Side chains at the interface of a minibinder and an endoglucanase

The target, an endoglucanase sequence from Acetivibrio cellulolyticus: MQTGFNLSIDTVEGNPGSSVVVPVKLSGISKNGISTADFTVTYDATKLEYISGDAGSIVTNPGVNFGINKESDGKLKVLFLDYTMSTGYISTDGVFANLNFNIKSSAAIGSKAEVSISGTPTFGDSTLTPVVAKVTNGAVNLE

The starting binder, a helical protein of 87 residues: SERERKRRAARAMLDSALETIEEFLEDGEISEENAESMRKAAYAFYVIQLYLADGEEKKAKKFRNGVVKDPSLNLDAIRRIADELAQ

In silico complex, binder last:
């Protein structure tokens, strides 16, 4: 288990022509929690079609605090802001977002669709102190 | 300077968040009410970061408490404070 704060994207398996969920997780959250998160996910758009993204179970007030948007094919913007400025911080390790993809029927079995963090993710705790994340990228292995 | 670096970083974060919020709204991912709440949070965090960059910890704390408790501290008021601090 890595020490410190981690942002990780799972590696999962899926079949061309079907759908798959790729979890995005936070771990090592300190006692001060996470009050802001702003990051970009890139994914292999030659193999994956983005359907939607849902807030994970750890996200507070997800209907207000959280959003995911496809900026372009292969690029998702993810934003979490605790609107209370106080008690709405994320305090529990776990799934931060679930990314729903269709796997293109043309994608080759035995290949791999990367799902990665682009650039440096920005996180802040409940004191608005920056929190540096160690990043682990993920993928969809096509079977 | 460190103050200037912190203020530039705060602005970059604000601009990124606002752009993302408007994209969410345009694509139907959030309601107008949700977008308004997110804009308010984004600007409020920006103001706090500017105060902290300037060493104004007491003002940052007072402002943070005001955002929670003071209904007159709405989005328009927070924007005006942000504009004044950014000068």
């Amino acid at each position: 288990m890595q020490t410190g704060f981690n942002l990780s994207i799972d590696t999962v398996e899926g079949n061309p022509g079907s759908s798959v969920v790729v979890p995005v997780k936070l771990s090592g959250i300190s006692k001060n929690g996470i009050s802001t998160a702003d990051f970009t996910v890139t994914y292999d758009a030659t193999k994956l079609e983005y359907i939607s993204g849902d807030a994970g179970s750890i996200v507070t007030n997800p209907g207000v605090n959280f959003g995911i948007n496809k900026e372009s094919d292969g690029k998702l913007k993810v934003l979490f802001l605790d609107y209370t400025m106080s008690t709405g911080y994320i305090s529990t390790d776990g799934v931060f977002a679930n990314l729903n993809f269709n796997i293109k029927s043309s994608a080759a079995i035995g290949s791999k669709a990367e799902v990665s963090i682009s650039g440096t993710p920005t996180f802040g705790d409940s004191t608005l102190t920056p929190v540096v994340a160690k990043v682990t990228n993920g993928a969809v292995n096509l079977e | 300077s460190e103050r200037e670096r912190k203020r530039r970083a705060a602005r970059a974060m604000l601009d990124s968040a606002l752009e993302t919020i408007e994209e969410f709204l345009e694509d139907g991912e959030i309601s107008e009410e949700n977008a308004e709440s997110m804009r308010k949070a984004a600007y409020a965090f920006y103001v706090i970061q500017l105060y902290l960059a300037d060493g104004e910890e007491k003002k940052a704390k007072k402002f943070r408490n005001g955002v929670v408790k003071d209904p007159s501290l709405n989005l328009d008021a927070i924007r005006r404070i942000a504009d004044e601090l950014a000068q």

The site was a sheet surface bordered by loops. On the target's strands, Leu79, Leu81 and Thr36 lay beside polar Asp38, Asn69 and Glu71, while its loops supplied Met85 and Leu128. The binder's first helix crossed Leu79 and reached Asn69, its second covered Leu81, Met85 and Leu128, and its third met the Met85 loop. All structures and binding outcomes here were computed, and none was measured. The starting design served as the first running best.

The changes p.Ala17Val and p.Ala41Asp left the binder's predicted hold on the target far looser. The alanines had rested against target Leu79 and Leu81, respectively, and the variant could not be placed reliably. Burying a carboxylate against leucine is costly, although crowding by valine may also have contributed.

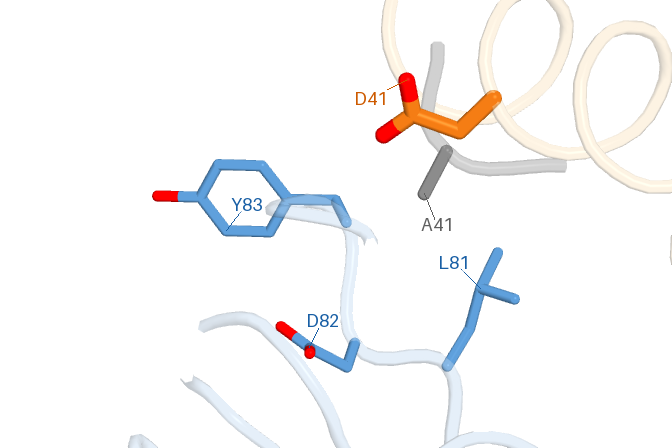
The p.Ala41Asp site beside target Leu81, Asp82 and Tyr83, with the old side chain gray, the new one orange and target residues blue. These views use one predicted model apiece and draw its polar contacts as dashes; the text follows the consensus of the predictions, so the two can differ.

With p.Phe45Gln, predicted affinity held about steady. In the binder's second helix, phenylalanine had touched target Thr36, Leu81, Met85 and Leu128. Glutamine kept only Thr36, and binder Ala44 lost Met85, but a new hydrogen bond to Thr36 may have compensated. The starting design stayed.

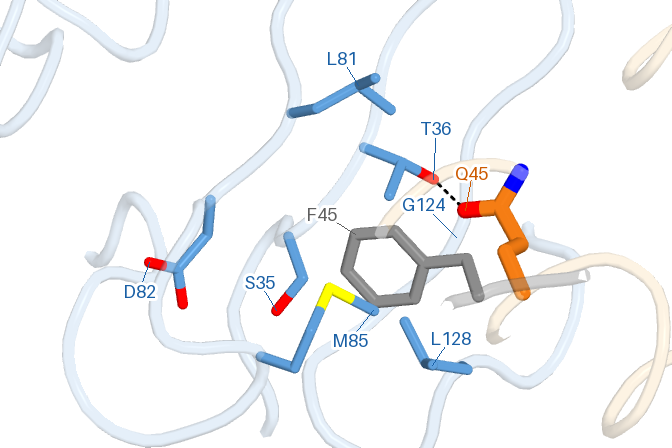
The p.Phe45Gln change near target Thr36, Leu81, Met85 and Leu128.

I'd call p.Val67Ile with p.Val68Tyr a predicted loser for binding. These third-helix valines had only grazed the target's Met85 loop. Their larger replacements gave no dependable complex, so the contacts could not show which was responsible.

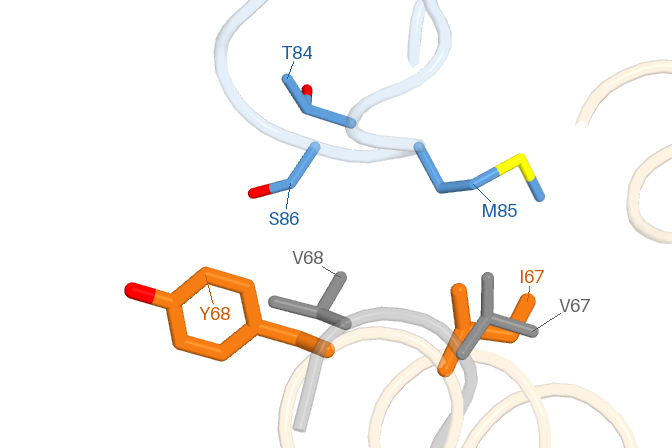
The p.Val68Tyr and p.Val67Ile changes, laid onto the earlier design's pose, near target Thr84, Met85 and Ser86.

According to the prediction, p.Val67Phe made the binder worse at holding the target. The ring lay against target Met85, which valine had merely brushed. That fuller contact did not explain the decline.

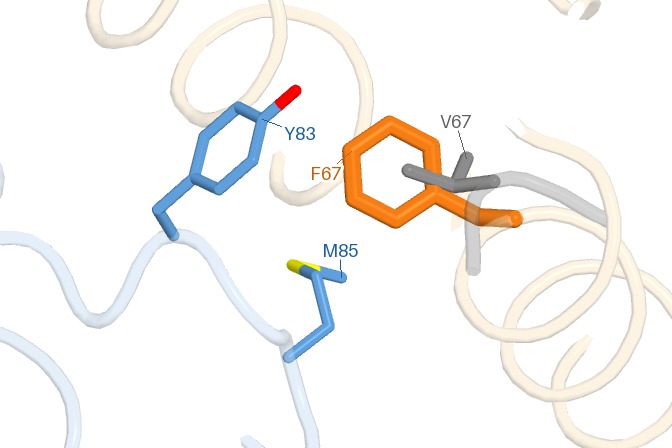
The p.Val67Phe change beside target Tyr83 and Met85.

The pair p.Phe45Leu and p.Arg64Asn gave a far worse binder in the model, with no trustworthy placement. Binder Arg64, in the third helix, had lain against target Met85 and hydrogen-bonded to the backbone of Met85 and Ser126. Asparagine was probably too short to do the same, though the loss of the ring could also have mattered.

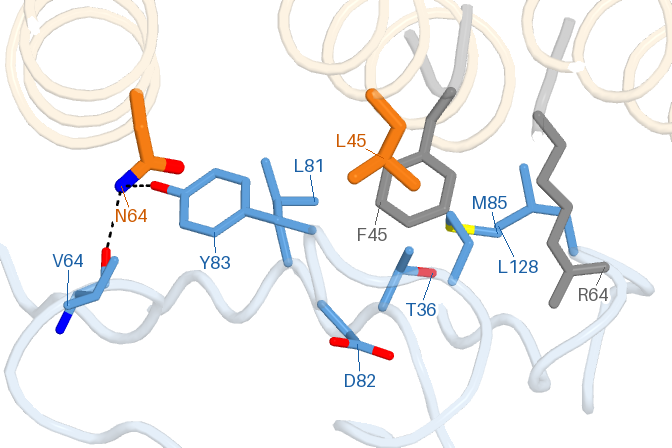
The p.Phe45Leu and p.Arg64Asn changes near target Thr36, Leu81, Met85 and Leu128.

Together, p.Ala41Glu and p.Arg64Glu left the modelled hold far looser than that of the running best, and the binder's position was uncertain. One carboxylate replaced a methyl group facing target Leu81. The other replaced a hydrogen-bond donor with a group unable to donate to backbone carbonyls. Either could have been damaging.

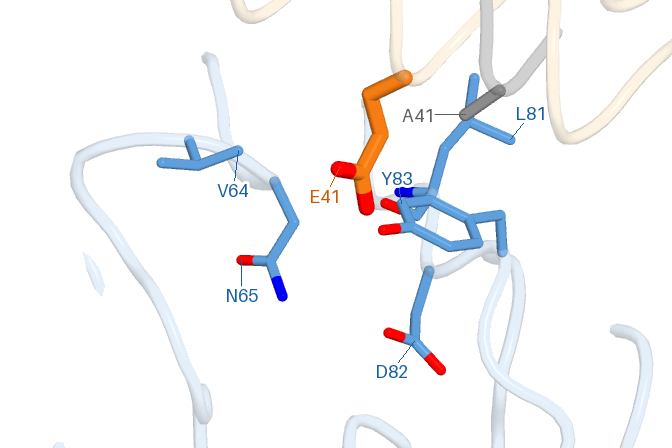
The p.Ala41Glu change near target Leu81, Asp82 and Tyr83.

Through p.Phe24Met and p.Phe45Met the binder lost two rings, and its predicted affinity was about unchanged. In the first helix, Phe24 had covered target Gly67, Ile68, Asn69 and Leu79, whereas methionine reached only Gly67. Binder Met45 kept all the old ring's partners, suggesting that a flexible nonpolar chain could fill that space. The variant was not kept.

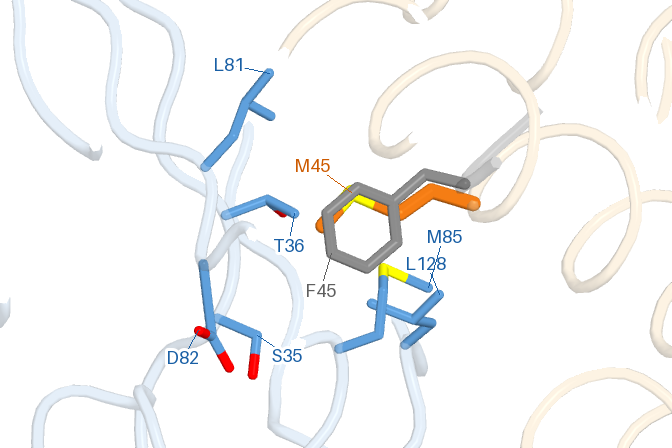
The p.Phe45Met change among target Thr36, Leu81, Met85 and Leu128.

I'd call p.Phe24Met with p.Glu29Val a predicted winner for binding, and it became the running best. Binder Met24 now touched target Gly67 and Asn69. Loop position 29 of the binder only skimmed target Ile68 and Asn69, before and after. Removing a charge there may have helped, but neither change was tested alone.

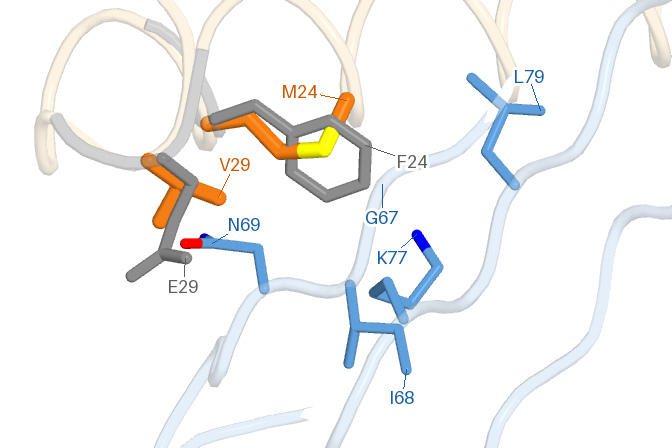
The p.Phe24Met and p.Glu29Val changes near target Gly67, Ile68, Asn69 and Leu79.

In the prediction, p.Met38Ala with p.Val68Met made the binder far worse at holding the target. In the second helix, binder Met38 had leaned on target Phe66, whereas alanine just grazed Leu81. Binder Met68 gained contact with target Ser86, and binder Thr20 lost a hydrogen bond to target Lys77. A gap left by the shortened side chain was one plausible cause.

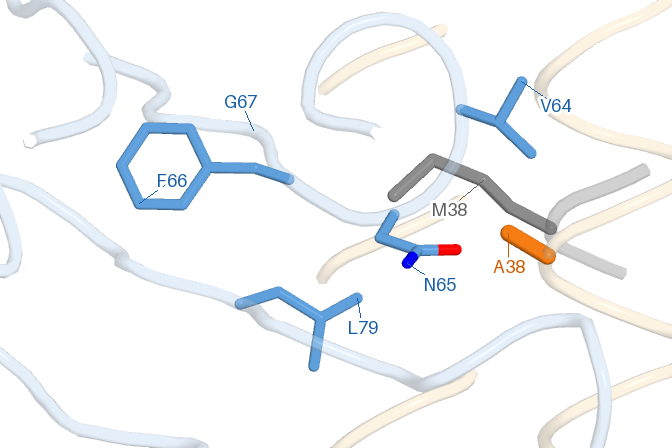
The p.Met38Ala change near target Phe66, Gly67 and Leu79.

For p.Ala17Leu with p.Arg64Trp, the forecast was a far worse binder, lacking a settled position. Leucine needed more room than alanine against target Leu79, while tryptophan put a rigid ring system where a flexible, charged chain had met target Met85. Their effects could not be separated.

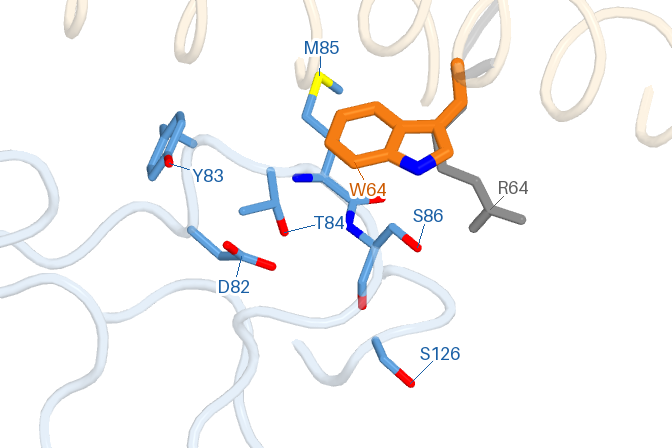
The p.Arg64Trp change, laid onto the earlier design's pose, near target Thr84, Met85 and Ser126.

The changes p.Phe45His and p.Leu52Trp loosened the predicted hold. Histidine retained target Thr36, Met85 and Leu128 but lost Leu81 and Asp82, which phenylalanine touched in the running best. Further along the second helix, tryptophan hydrogen-bonded to the backbone of target Thr127, which leucine had scarcely reached. Glutamine at binder position 45 had shed more packing without penalty, so the lost contacts were an incomplete explanation.

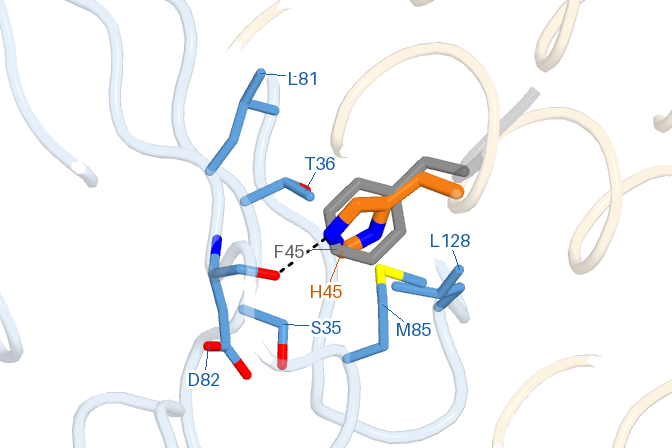
The p.Phe45His change near target Thr36, Leu81, Asp82, Met85 and Leu128.

With p.Met24Ser and p.Asn34Gly, computed affinity fell sharply, and no reliable complex emerged. Binder Met24 had covered target Gly67 and Asn69, and binder Asn34, in the second helix, had touched target Val64. Both replacements removed contact surface, and glycine may also have weakened the helix.

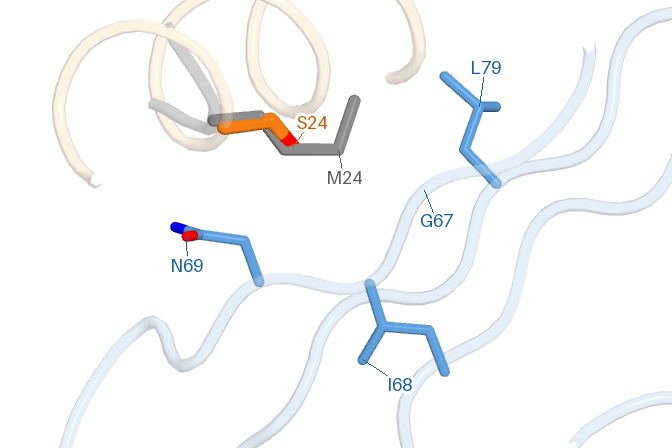
The p.Met24Ser change, laid onto the earlier design's pose, near target Gly67, Ile68, Asn69 and Leu79.

I'd call p.Arg64Phe a heavy loser for predicted binding. Arginine had rested against target Met85, and replacing it was enough on its own to leave the binder without a credible placement. Nonpolar bulk evidently could not stand in for it, perhaps because this loop called for reach and hydrogen-bond donors.

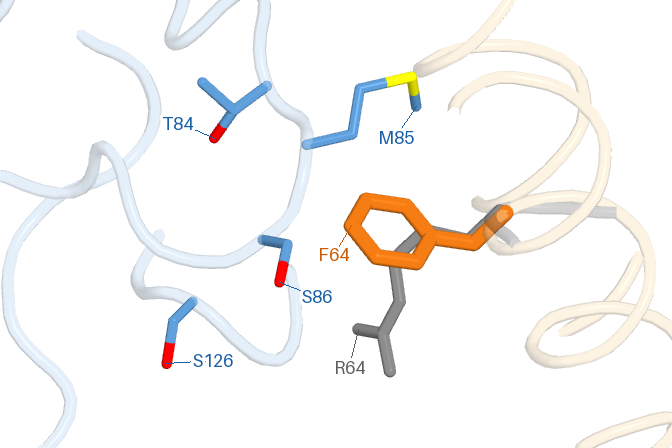
The p.Arg64Phe change, laid onto the earlier design's pose, near target Met85, Ser86 and Ser126.

According to the prediction, p.Asp27Asn made the binder better at holding the target, and it was carried forward. At this end of the first helix, asparagine kept aspartate's hydrogen bond to target Asn69, though not its packing. Binder Glu23 gained a hydrogen bond to Asn69, while binder Thr20 lost its bond to target Lys77. A neutral amide may have suited a region where binder Glu19 and Glu23 already faced target Glu71.

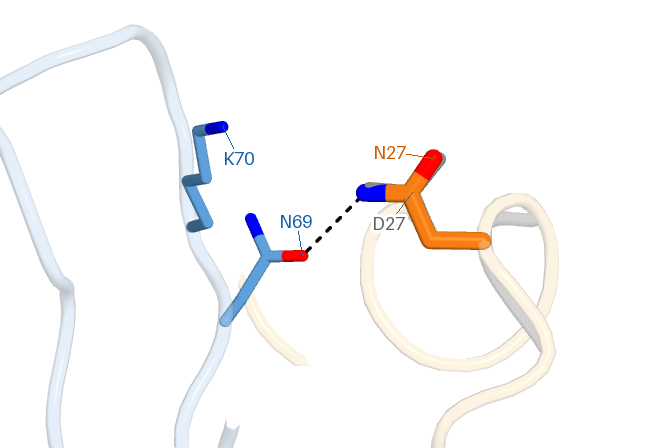
The p.Asp27Asn change beside target Asn69 and Lys70.

The pair p.Ala44Val and p.Phe45Val yielded a worse predicted binder. Binder position 44 still met target Met85, but Val45 kept only Met85 and Leu128, giving up Thr36, Leu81 and Asp82. Binder Val67 lost Met85, and binder Val68 gained target Ser86. Shorter reach may have hurt, as may adjacent beta-branched residues, which suit helices poorly.

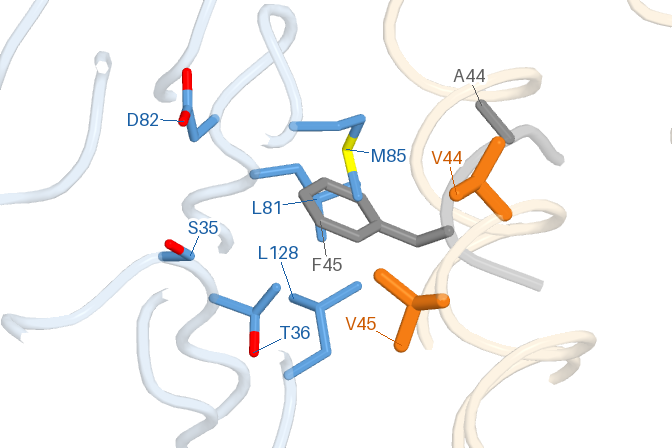
The p.Phe45Val and p.Ala44Val changes near target Thr36, Leu81, Met85 and Leu128.

Combining p.Glu23Gln and p.Arg64Asp left the predicted hold far looser. Binder Gln23 kept the hydrogen bond to target Asn69 and removed a like-charge pairing with Glu71, which looked harmless. Binder Asp64 still touched target Met85 but lost the bond to its backbone, and binder Ala44 lost Met85 too. The earlier variants made the missing arginine the likelier cause.

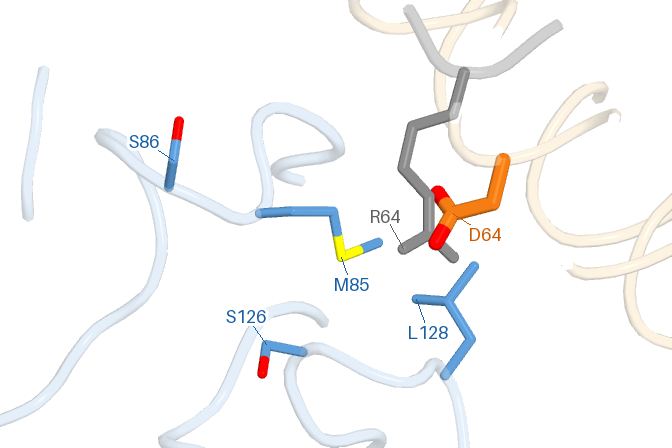
The p.Arg64Asp change near target Met85, Ser86, Ser126 and Leu128.

Through p.Asn34Lys and p.Phe45Tyr the binder was modified in its second helix, and its predicted affinity rose. Asparagine had hydrogen-bonded to the backbone of target Val64. The longer lysine bonded to the backbone of target Pro62, Gly63 and Phe66 while lying against Gly63 and Val64. Tyrosine preserved all of phenylalanine's contacts and added a bond to the backbone of target Asp82. Both were kept, and either or both could have supplied the gain.

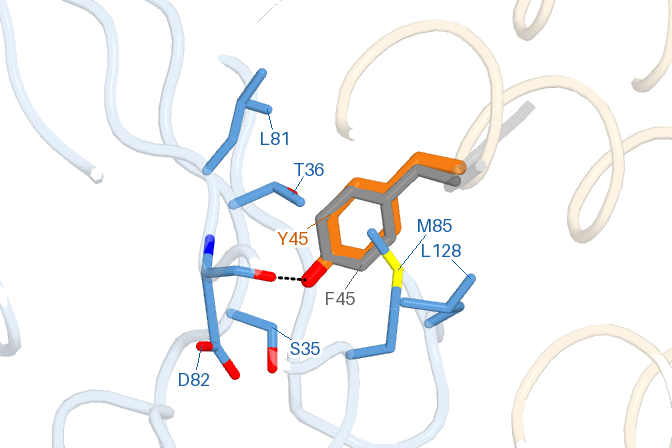
The p.Phe45Tyr change among target Thr36, Leu81, Asp82, Met85 and Leu128.

That variant was the overall best, carrying p.Phe24Met, p.Asp27Asn, p.Glu29Val, p.Asn34Lys and p.Phe45Tyr. Its interface was modelled with confidence, and it was predicted to bind far better than the start.

The final binder: SERERKRRAARAMLDSALETIEEMLENGVISEEKAESMRKAAYAYYVIQLYLADGEEKKAKKFRNGVVKDPSLNLDAIRRIADELAQ

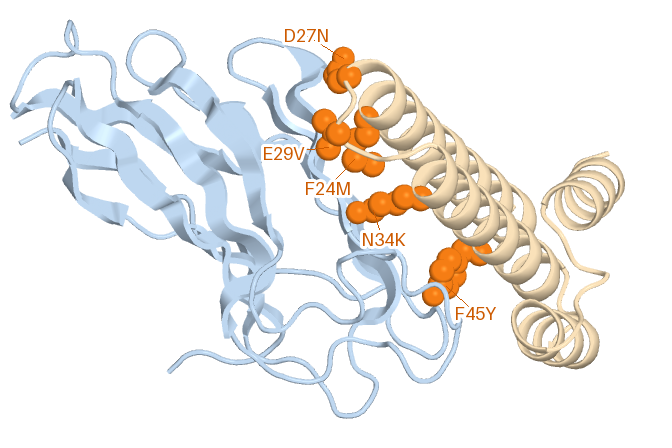
The whole final complex, with the target pale blue, the binder pale orange and side chains that differ from the start as orange spheres.

The predictions favored a nonpolar center with hydrogen bonds around its rim. Binder Ala17, Thr20, Ile21 and Met38 covered target Leu79, Ala41 faced Leu81, and Ala44 and Ile48 met Met85 and Leu128. Binder position 45 accepted several kinds of side chain, with the best design using tyrosine to span the patch and reach the Asp82 backbone.

At the rim, the predictions favored long, positively charged donors facing the target's loop backbones: Arg64 above all, at Met85 and Ser126, and Lys34 around Pro62 to Phe66. Beside target Asn69 they preferred neutral Asn27 to aspartate, with Met24 and Val29 favored as a pair.

The clearest thing to avoid was replacing binder Arg64, since every variant that did so was predicted to bind far worse. Added bulk at binder position 67 was also disfavored. On evidence from paired changes only, the predictions argued against larger or acidic residues at the binder's Ala17 and Ala41 positions, enlarging Val68, and cutting positions 24, 34 or 38 down to tiny side chains.